Student: How does a nanobody grip a site where small hydrophobic patches lie among acidic and basic side chains? The target is a phage head completion protein from Streptomycetaceae: MPRHFTDFVEVYRAEIVADAYTKKRDWDDAVKVWAGSASVQPASTTEADSQERETTDIHITVFLPPTANVDSTDRLVVDGITYEVRSEPRIWRQGSLAHIYLRARRVRR

The starting nanobody, numbered sequentially along its chain, is: QLQLVESGGGLVQAGGSMRLSCAASRNIDKYEMGWHRQAPGKQRELVAKIYTVFIYYADSVKGRFTISRDNTKNTVYLQMNSLKVEDTAVYYCAAEHVPSLKEYWGQGTQVTVSS

Predicted complex (target, then binder):
């Protein structure tokens, strides 16, 4: 459990736009639904390999205040880098502290 | 959709200063803004970029160039000091919409540094 939130995280949410054949999220018109201090940590690297360190798949673990507005379909922005949420956000407790916990993966072009 | 217009380029003597401006056609708070440059015969290279409080500079320009933004004017600036002949290039303003990752580019402005 991190004790200090030293990172800044923005949460973006997009609506689904559908036509006759497809349904996709409209990230062009995404809304920032929350922003604030958080803890952003690299995901475990126990399986780390120099080939696995390529920038195409970067995973992070994020702890947010319990009042943060986030869901499993959102994107996060940290230091201008865009991530997609990969897990259900869940309450994580340690003693009297409670945080939202999630994992996210960097979105590549 | 997003239009970027650079201005402020021109001819300057080595050791001199120049300020480039990039006006955006709409609010830029969801965009990572940046400057790239391309010298003749070379690949375009990133010079500086800014998103919120986060700023990056290429090593070749650190300490000489300063990027800044004015969100009320939807404008990004590049202050270039202690200019060198090797800074001669076309300078391009670029924007990346952070939630969608879409990129937008200006037409470029020529900067020529003479000795």
């Amino acid at each position: 459990m991190p004790r200090h939130f030293t990172d800044f995280v923005e949460v973006y949410r997009a609506e689904i736009v559908a036509d006759a054949y497809t349904k996709k999220r409209d990230w062009d018109d995404a809304v920032k639904v929350w922003a604030g201090s958080a803890s952003v940590q690299p995901a475990s690297t126990t399986e780390a390999d120099s080939q696995e360190r390529e920038t195409t798949d970067i995973h992070i673990t994020v702890f947010l205040p319990p009042t943060a507005n986030v869901d499993s379909t959102d994107r996060l922005v940290v230091d201008g880098i865009t991530y997609e949420v990969r897990s259900e956000p869940r309450i994580w407790r340690q003693g009297s502290l409670a945080h939202i916990y999630l994992r996210a993966r960097r979105v590549r072009r | 959709q997003l239009q970027l217009v650079e201005s402020g380029g021109g001819l300057v003597q080595a050791g001199g200063s120049m300020r480039l401006s990039c006006a955006a056609s709409r609010n830029i708070d969801k965009y990572e803004m940046g400057w790239h440059r391309q010298a003749p015969g070379k690949q375009r290279e990133l010079v500086a970029k800014i998103y919120t409080v986060f700023i990056y500079y290429a090593d070749s320009v650190k300490g000489r160039f300063t990027i800044s933004r004015d969100n009320t004017k939807n404008t990004v600036y590049l202050q270039m000091n202690s200019l060198k002949v090797e800074d001669t290039a076309v300078y391009y303003c670029a924007a990346e919409h952070v939630p969608s990752l879409k990129e937008y580019w200006g037409q470029g402005t020529q900067v020529t540094v003479s000795s």

Tutor: It has to cover the nonpolar surface while leaving each charge a partner or access to water. Every structure and outcome here is computed, with nothing measured in an assay.

Student: How would binding shift with Y51W, in the binder's CDR2?

Tutor: It is predicted to weaken greatly. Y51 hydrogen-bonds to target E10 and lies against E10, V77 and G80. With tryptophan, no reliable binding arrangement emerges, perhaps because its rigid double ring fits poorly there.

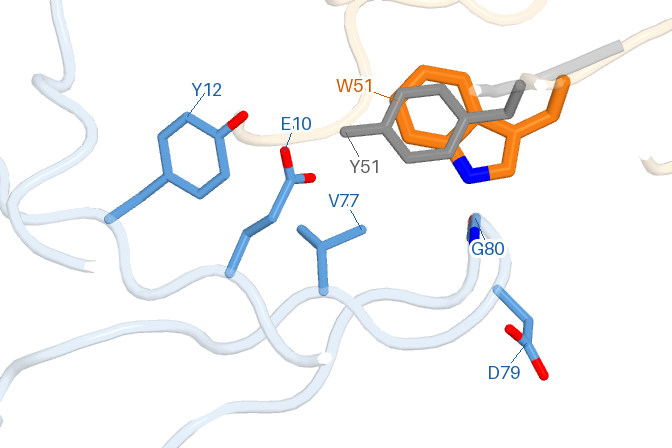
Y51W near target E10, V77 and G80, with the old side chain gray, the new one orange and target residues blue. Only one of the repeated predictions is pictured each time, with dashes for its possible hydrogen bonds; only those that persist from model to model count as bonds in the text.

Student: Does K30R, in CDR1, make a better or a worse binder?

Tutor: A worse one, by prediction. Both lysine and arginine rest against target Y12 and hydrogen-bond to the backbone of target A30, so the contacts don't explain the loss.

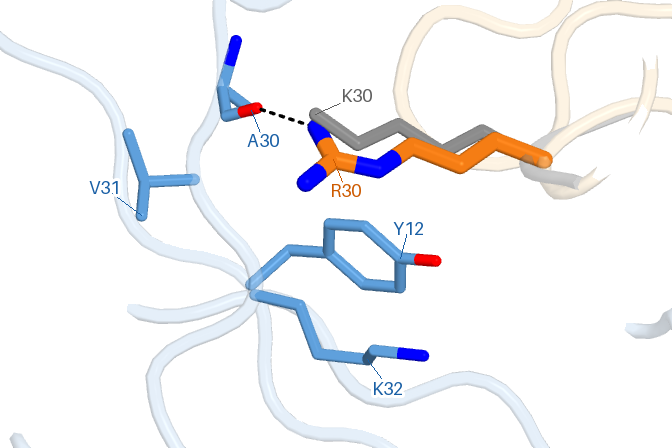
K30R beside target Y12 and A30.

Student: Does L101M, in CDR3, improve binding?

Tutor: No, modelled binding gets worse. L101 sits against target V107 and R109, whereas the methionine mutant cannot be placed with confidence. Leucine's compact, branched shape may suit that surface better.

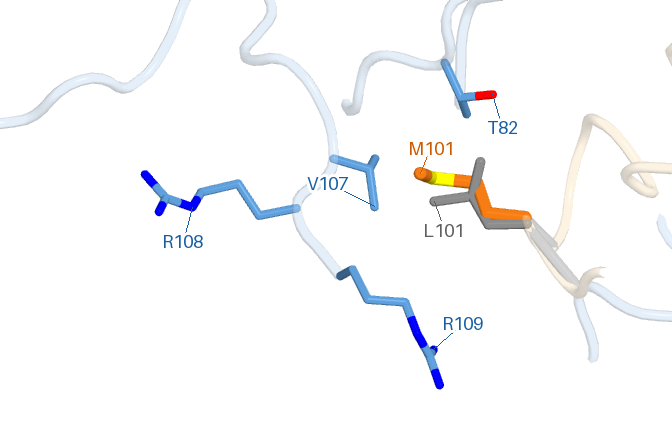
L101M near target V107 and R109.

Student: Would Y51R+E96D outcompete the best design so far, still the starting one?

Tutor: Plausibly not; they are predicted to be evenly matched. R51 gives up tyrosine's contacts and only grazes target D79 and G80, while the shorter D96 in CDR3 loses the salt bridge to target R109. Binder F54 also leaves target D79.

New contacts may compensate: binder K30 trades its old partners for target D29 and the backbone of D28, and binder V98 reaches target G80.

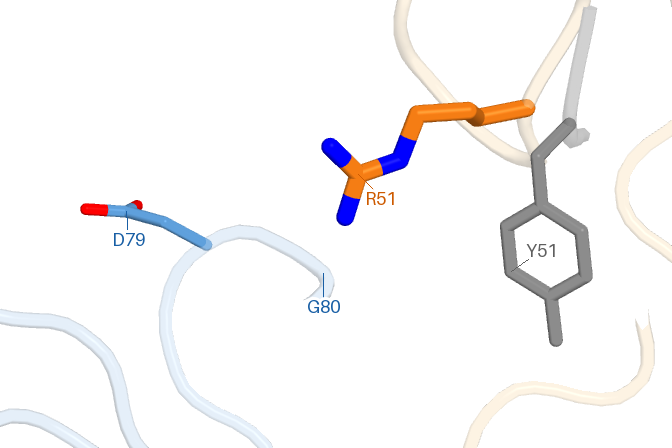
Y51R near target D79 and G80, with the old binder laid onto the new pose.

Student: Does H97Y improve recognition of the target?

Tutor: No, predicted recognition worsens. H97 in CDR3 leans on target D28, and with tyrosine the binder's position becomes uncertain. The larger ring may crowd that target loop.

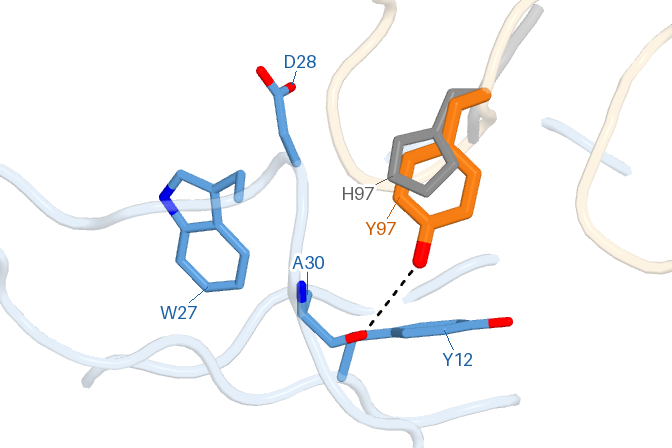
H97Y beside target W27, D28 and A30.

Student: What happens to binding with Y51D?

Tutor: It is expected to weaken sharply, and no convincing complex forms. Aspartate removes the ring that covers target V77 and G80 and would put a negative charge near E10. Repulsion is a plausible cause, since positive arginine is tolerated here, at least alongside E96D.

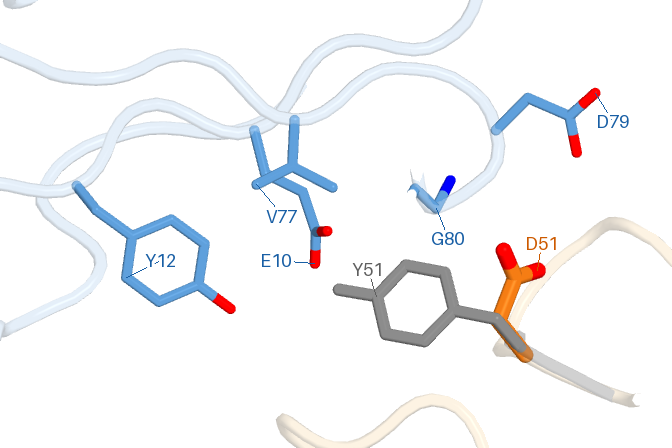
Y51D laid onto the earlier design's pose, near target E10, V77 and G80.

Student: Is the binder better or worse with L101F?

Tutor: Far worse, in the prediction. Leucine's fit against target V107 and R109 gives way to no dependable arrangement. Phenylalanine is hydrophobic too, so shape probably matters here.

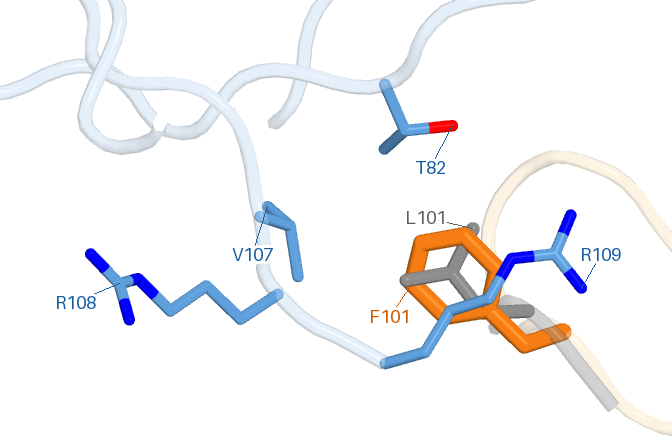
L101F near target T82, V107 and R109.

Student: Does T52N+V98M improve binding?

Tutor: Yes, predicted binding improves, making this the best design so far. In CDR2, T52 has no steady contact, while N52 hydrogen-bonds to target E10. In CDR3, M98 keeps valine's contact with target V77 and its backbone hydrogen bond to T82, but exchanges target Y12 for G80. Longer reach may help at either position; neither substitution is tested alone.

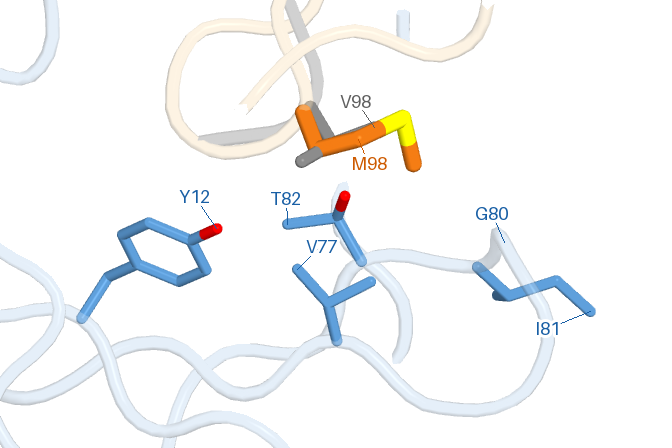
V98M among target Y12, V77, G80 and T82.

Student: Would adding P99A outcompete that design?

Tutor: Probably not; the two are computed to be comparable, and proline stays. A99 keeps the contact with target Y12 and the backbone hydrogen bond to R75, but loses target A30. New hydrogen bonds from binder H97 and S100 to target D28 may offset that.

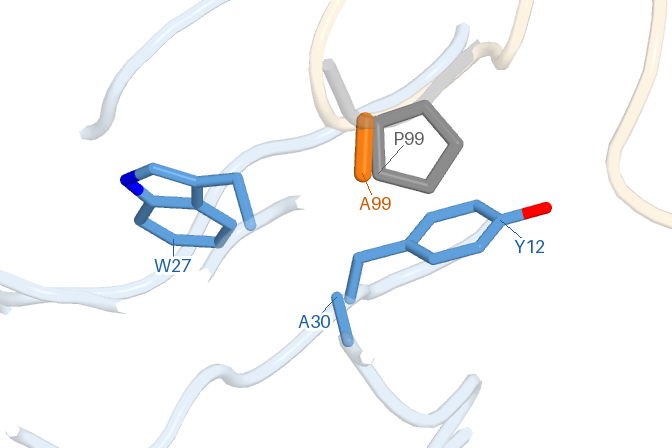
P99A beside target Y12, W27 and A30.

Student: Does F54K, in CDR2, give better recognition?

Tutor: Yes, modelled recognition improves, and K54 is carried forward. Phenylalanine merely rests against target D79, whereas lysine forms a salt bridge with it. A positive side chain seems a more suitable neighbour for that carboxylate.

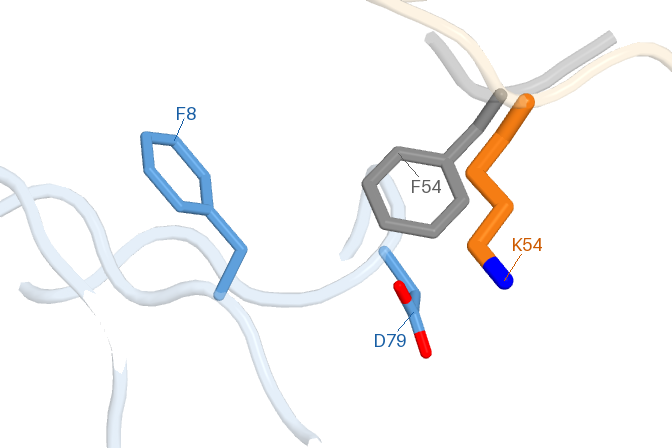
F54K near target F8 and D79.

Student: How would binding change with K30L+S100V?

Tutor: It is predicted to fall steeply. Beforehand, binder K30 meets target Y12 and the A30 backbone, and binder S100 touches target W27; afterwards, the complex is too uncertain to read. Both substitutions remove polar groups, but either could be responsible.

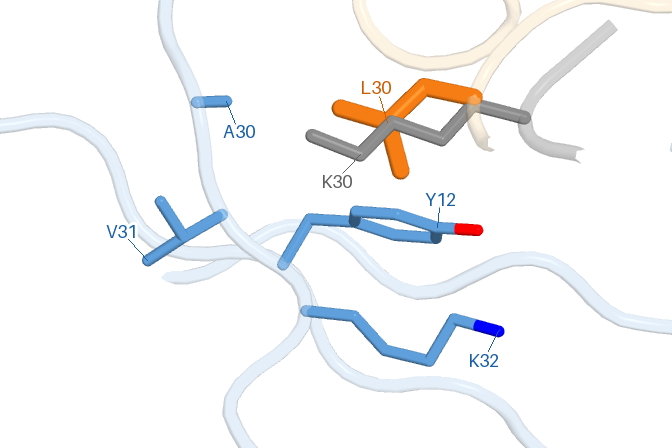
K30L beside target Y12 and A30.

Student: Does M98W+P99D make a better or a worse binder?

Tutor: A much worse one is expected, with no trustworthy placement. M98 lies against target V77 and G80, and P99 against target Y12 and A30. Tryptophan may be too bulky, or aspartate may resist burial against a nonpolar surface.

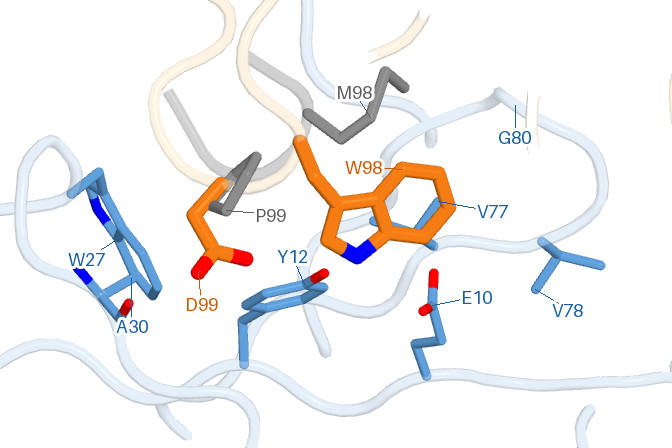
M98W+P99D laid onto the earlier design's pose, near target Y12, A30, V77 and G80.

Student: Does L101F improve binding now that T52N+V98M+F54K is in place?

Tutor: No, predicted binding is again far worse. Leucine here touches target T82 and V107, and phenylalanine adds R109. Elsewhere, though, binder K54's salt bridge to target D79 becomes simple contact, and binder Y51 and K102 lose packing against target E10 and D28, respectively. Binder D29 also approaches the like charge of target E10. Although binder S100 gains a hydrogen bond, the ring seems to unsettle the wider interface.

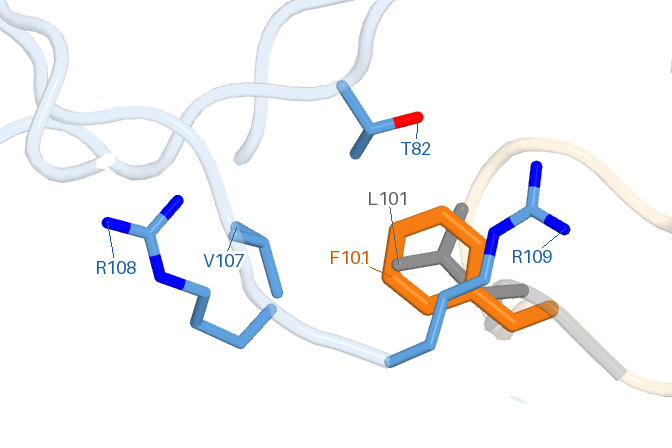
L101F beside target T82, V107, R108 and R109.

Student: Would K54Y+L101H outcompete the best design so far?

Tutor: No, it is expected to lose by a wide margin, and its position on the target is unresolved. Tyrosine removes the charge paired with target D79, while histidine brings a polar ring to where leucine meets target T82 and V107. Their effects can't be separated.

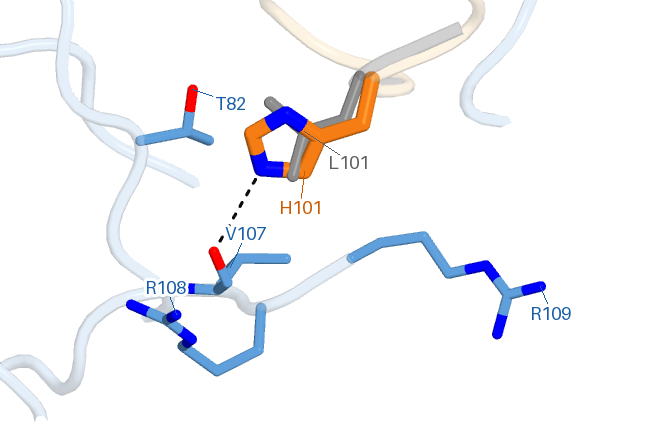
L101H near target T82, V107 and R109.

Student: Does E32L, in CDR1, improve recognition?

Tutor: Yes, computed recognition improves, and L32 is kept. Glutamate hardly reaches target G80, whereas leucine settles against it, and binder M98 gains contact with target I81. Binder K54 still touches target D79 but loses the salt bridge. A nonpolar side chain is probably easier to bury beside glycine than an acid is.

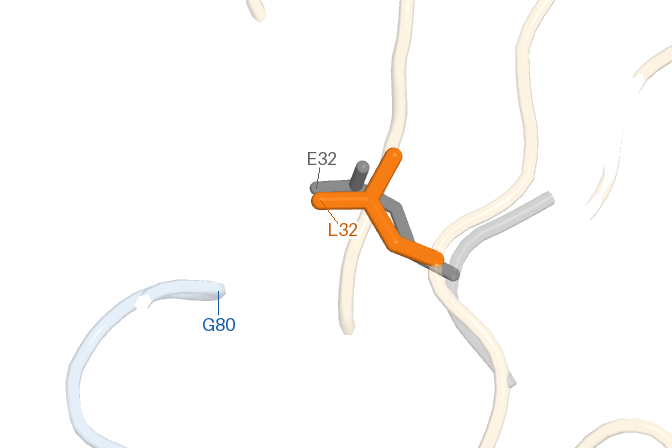
E32L beside target G80.

Student: How would binding shift with K30I+K54N?

Tutor: It is predicted to weaken. I30 still touches target Y12, but has no side-chain donor for the hydrogen bond to the target A30 backbone. The shorter, neutral N54 only brushes target D79, and binder L32 loses its hold on target G80. Any of these losses could contribute.

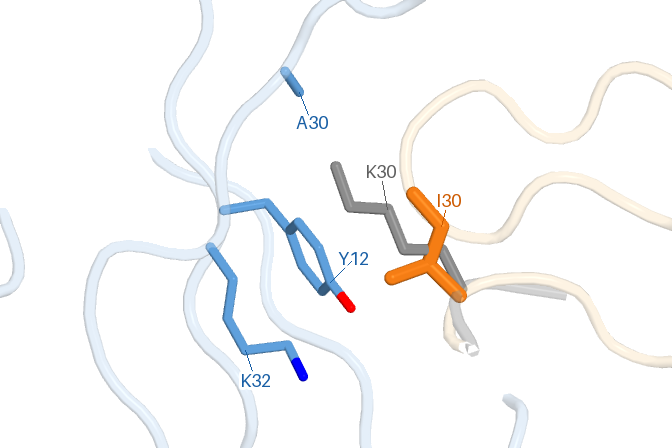
K30I near target Y12, A30 and K32.

Student: Which design is best overall?

Tutor: The one carrying E32L+T52N+F54K+V98M. It is predicted to bind far better than the start, with a confidently modelled interface: QLQLVESGGGLVQAGGSMRLSCAASRNIDKYLMGWHRQAPGKQRELVAKIYNVKIYYADSVKGRFTISRDNTKNTVYLQMNSLKVEDTAVYYCAAEHMPSLKEYWGQGTQVTVSS

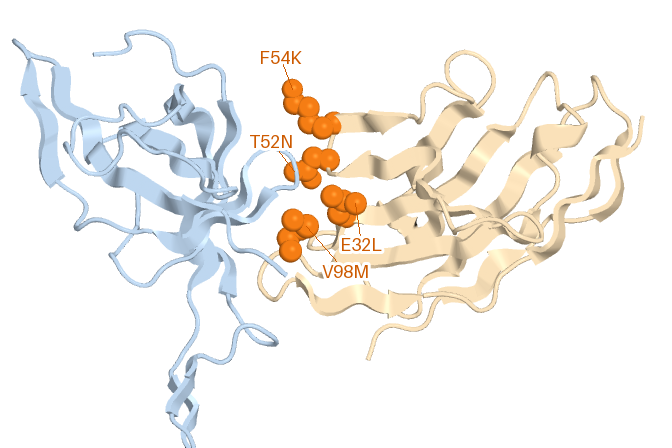
The final complex, with the target pale blue, the binder pale orange and side chains that differ from the start as orange spheres.

Student: So what does this target want from a binder?

Tutor: The predictions favor nonpolar cover over target V77, G80 and I81, supplied by binder L32, Y51 and M98, with Y51 also hydrogen-bonding to target E10. M98's benefit is seen only together with N52, whose own hydrogen bond is absent from the final interface.

Around that patch, they favor lysines: binder K30 at target Y12 and the A30 backbone, and binder K54 beside target D79. Binder K102, never varied, forms a salt bridge with target D28. In the rest of CDR3, they favor histidine at 97, a compact proline or alanine at 99 against target Y12, and leucine at 101 against target T82, V107 and R109. Binder S100 adds contact with target W27.

They disfavor tryptophan or aspartate at binder position 51, arginine at 30, tyrosine at 97, and methionine or especially phenylalanine at 101. Hydrophobic bulk appears to help only where its shape fits.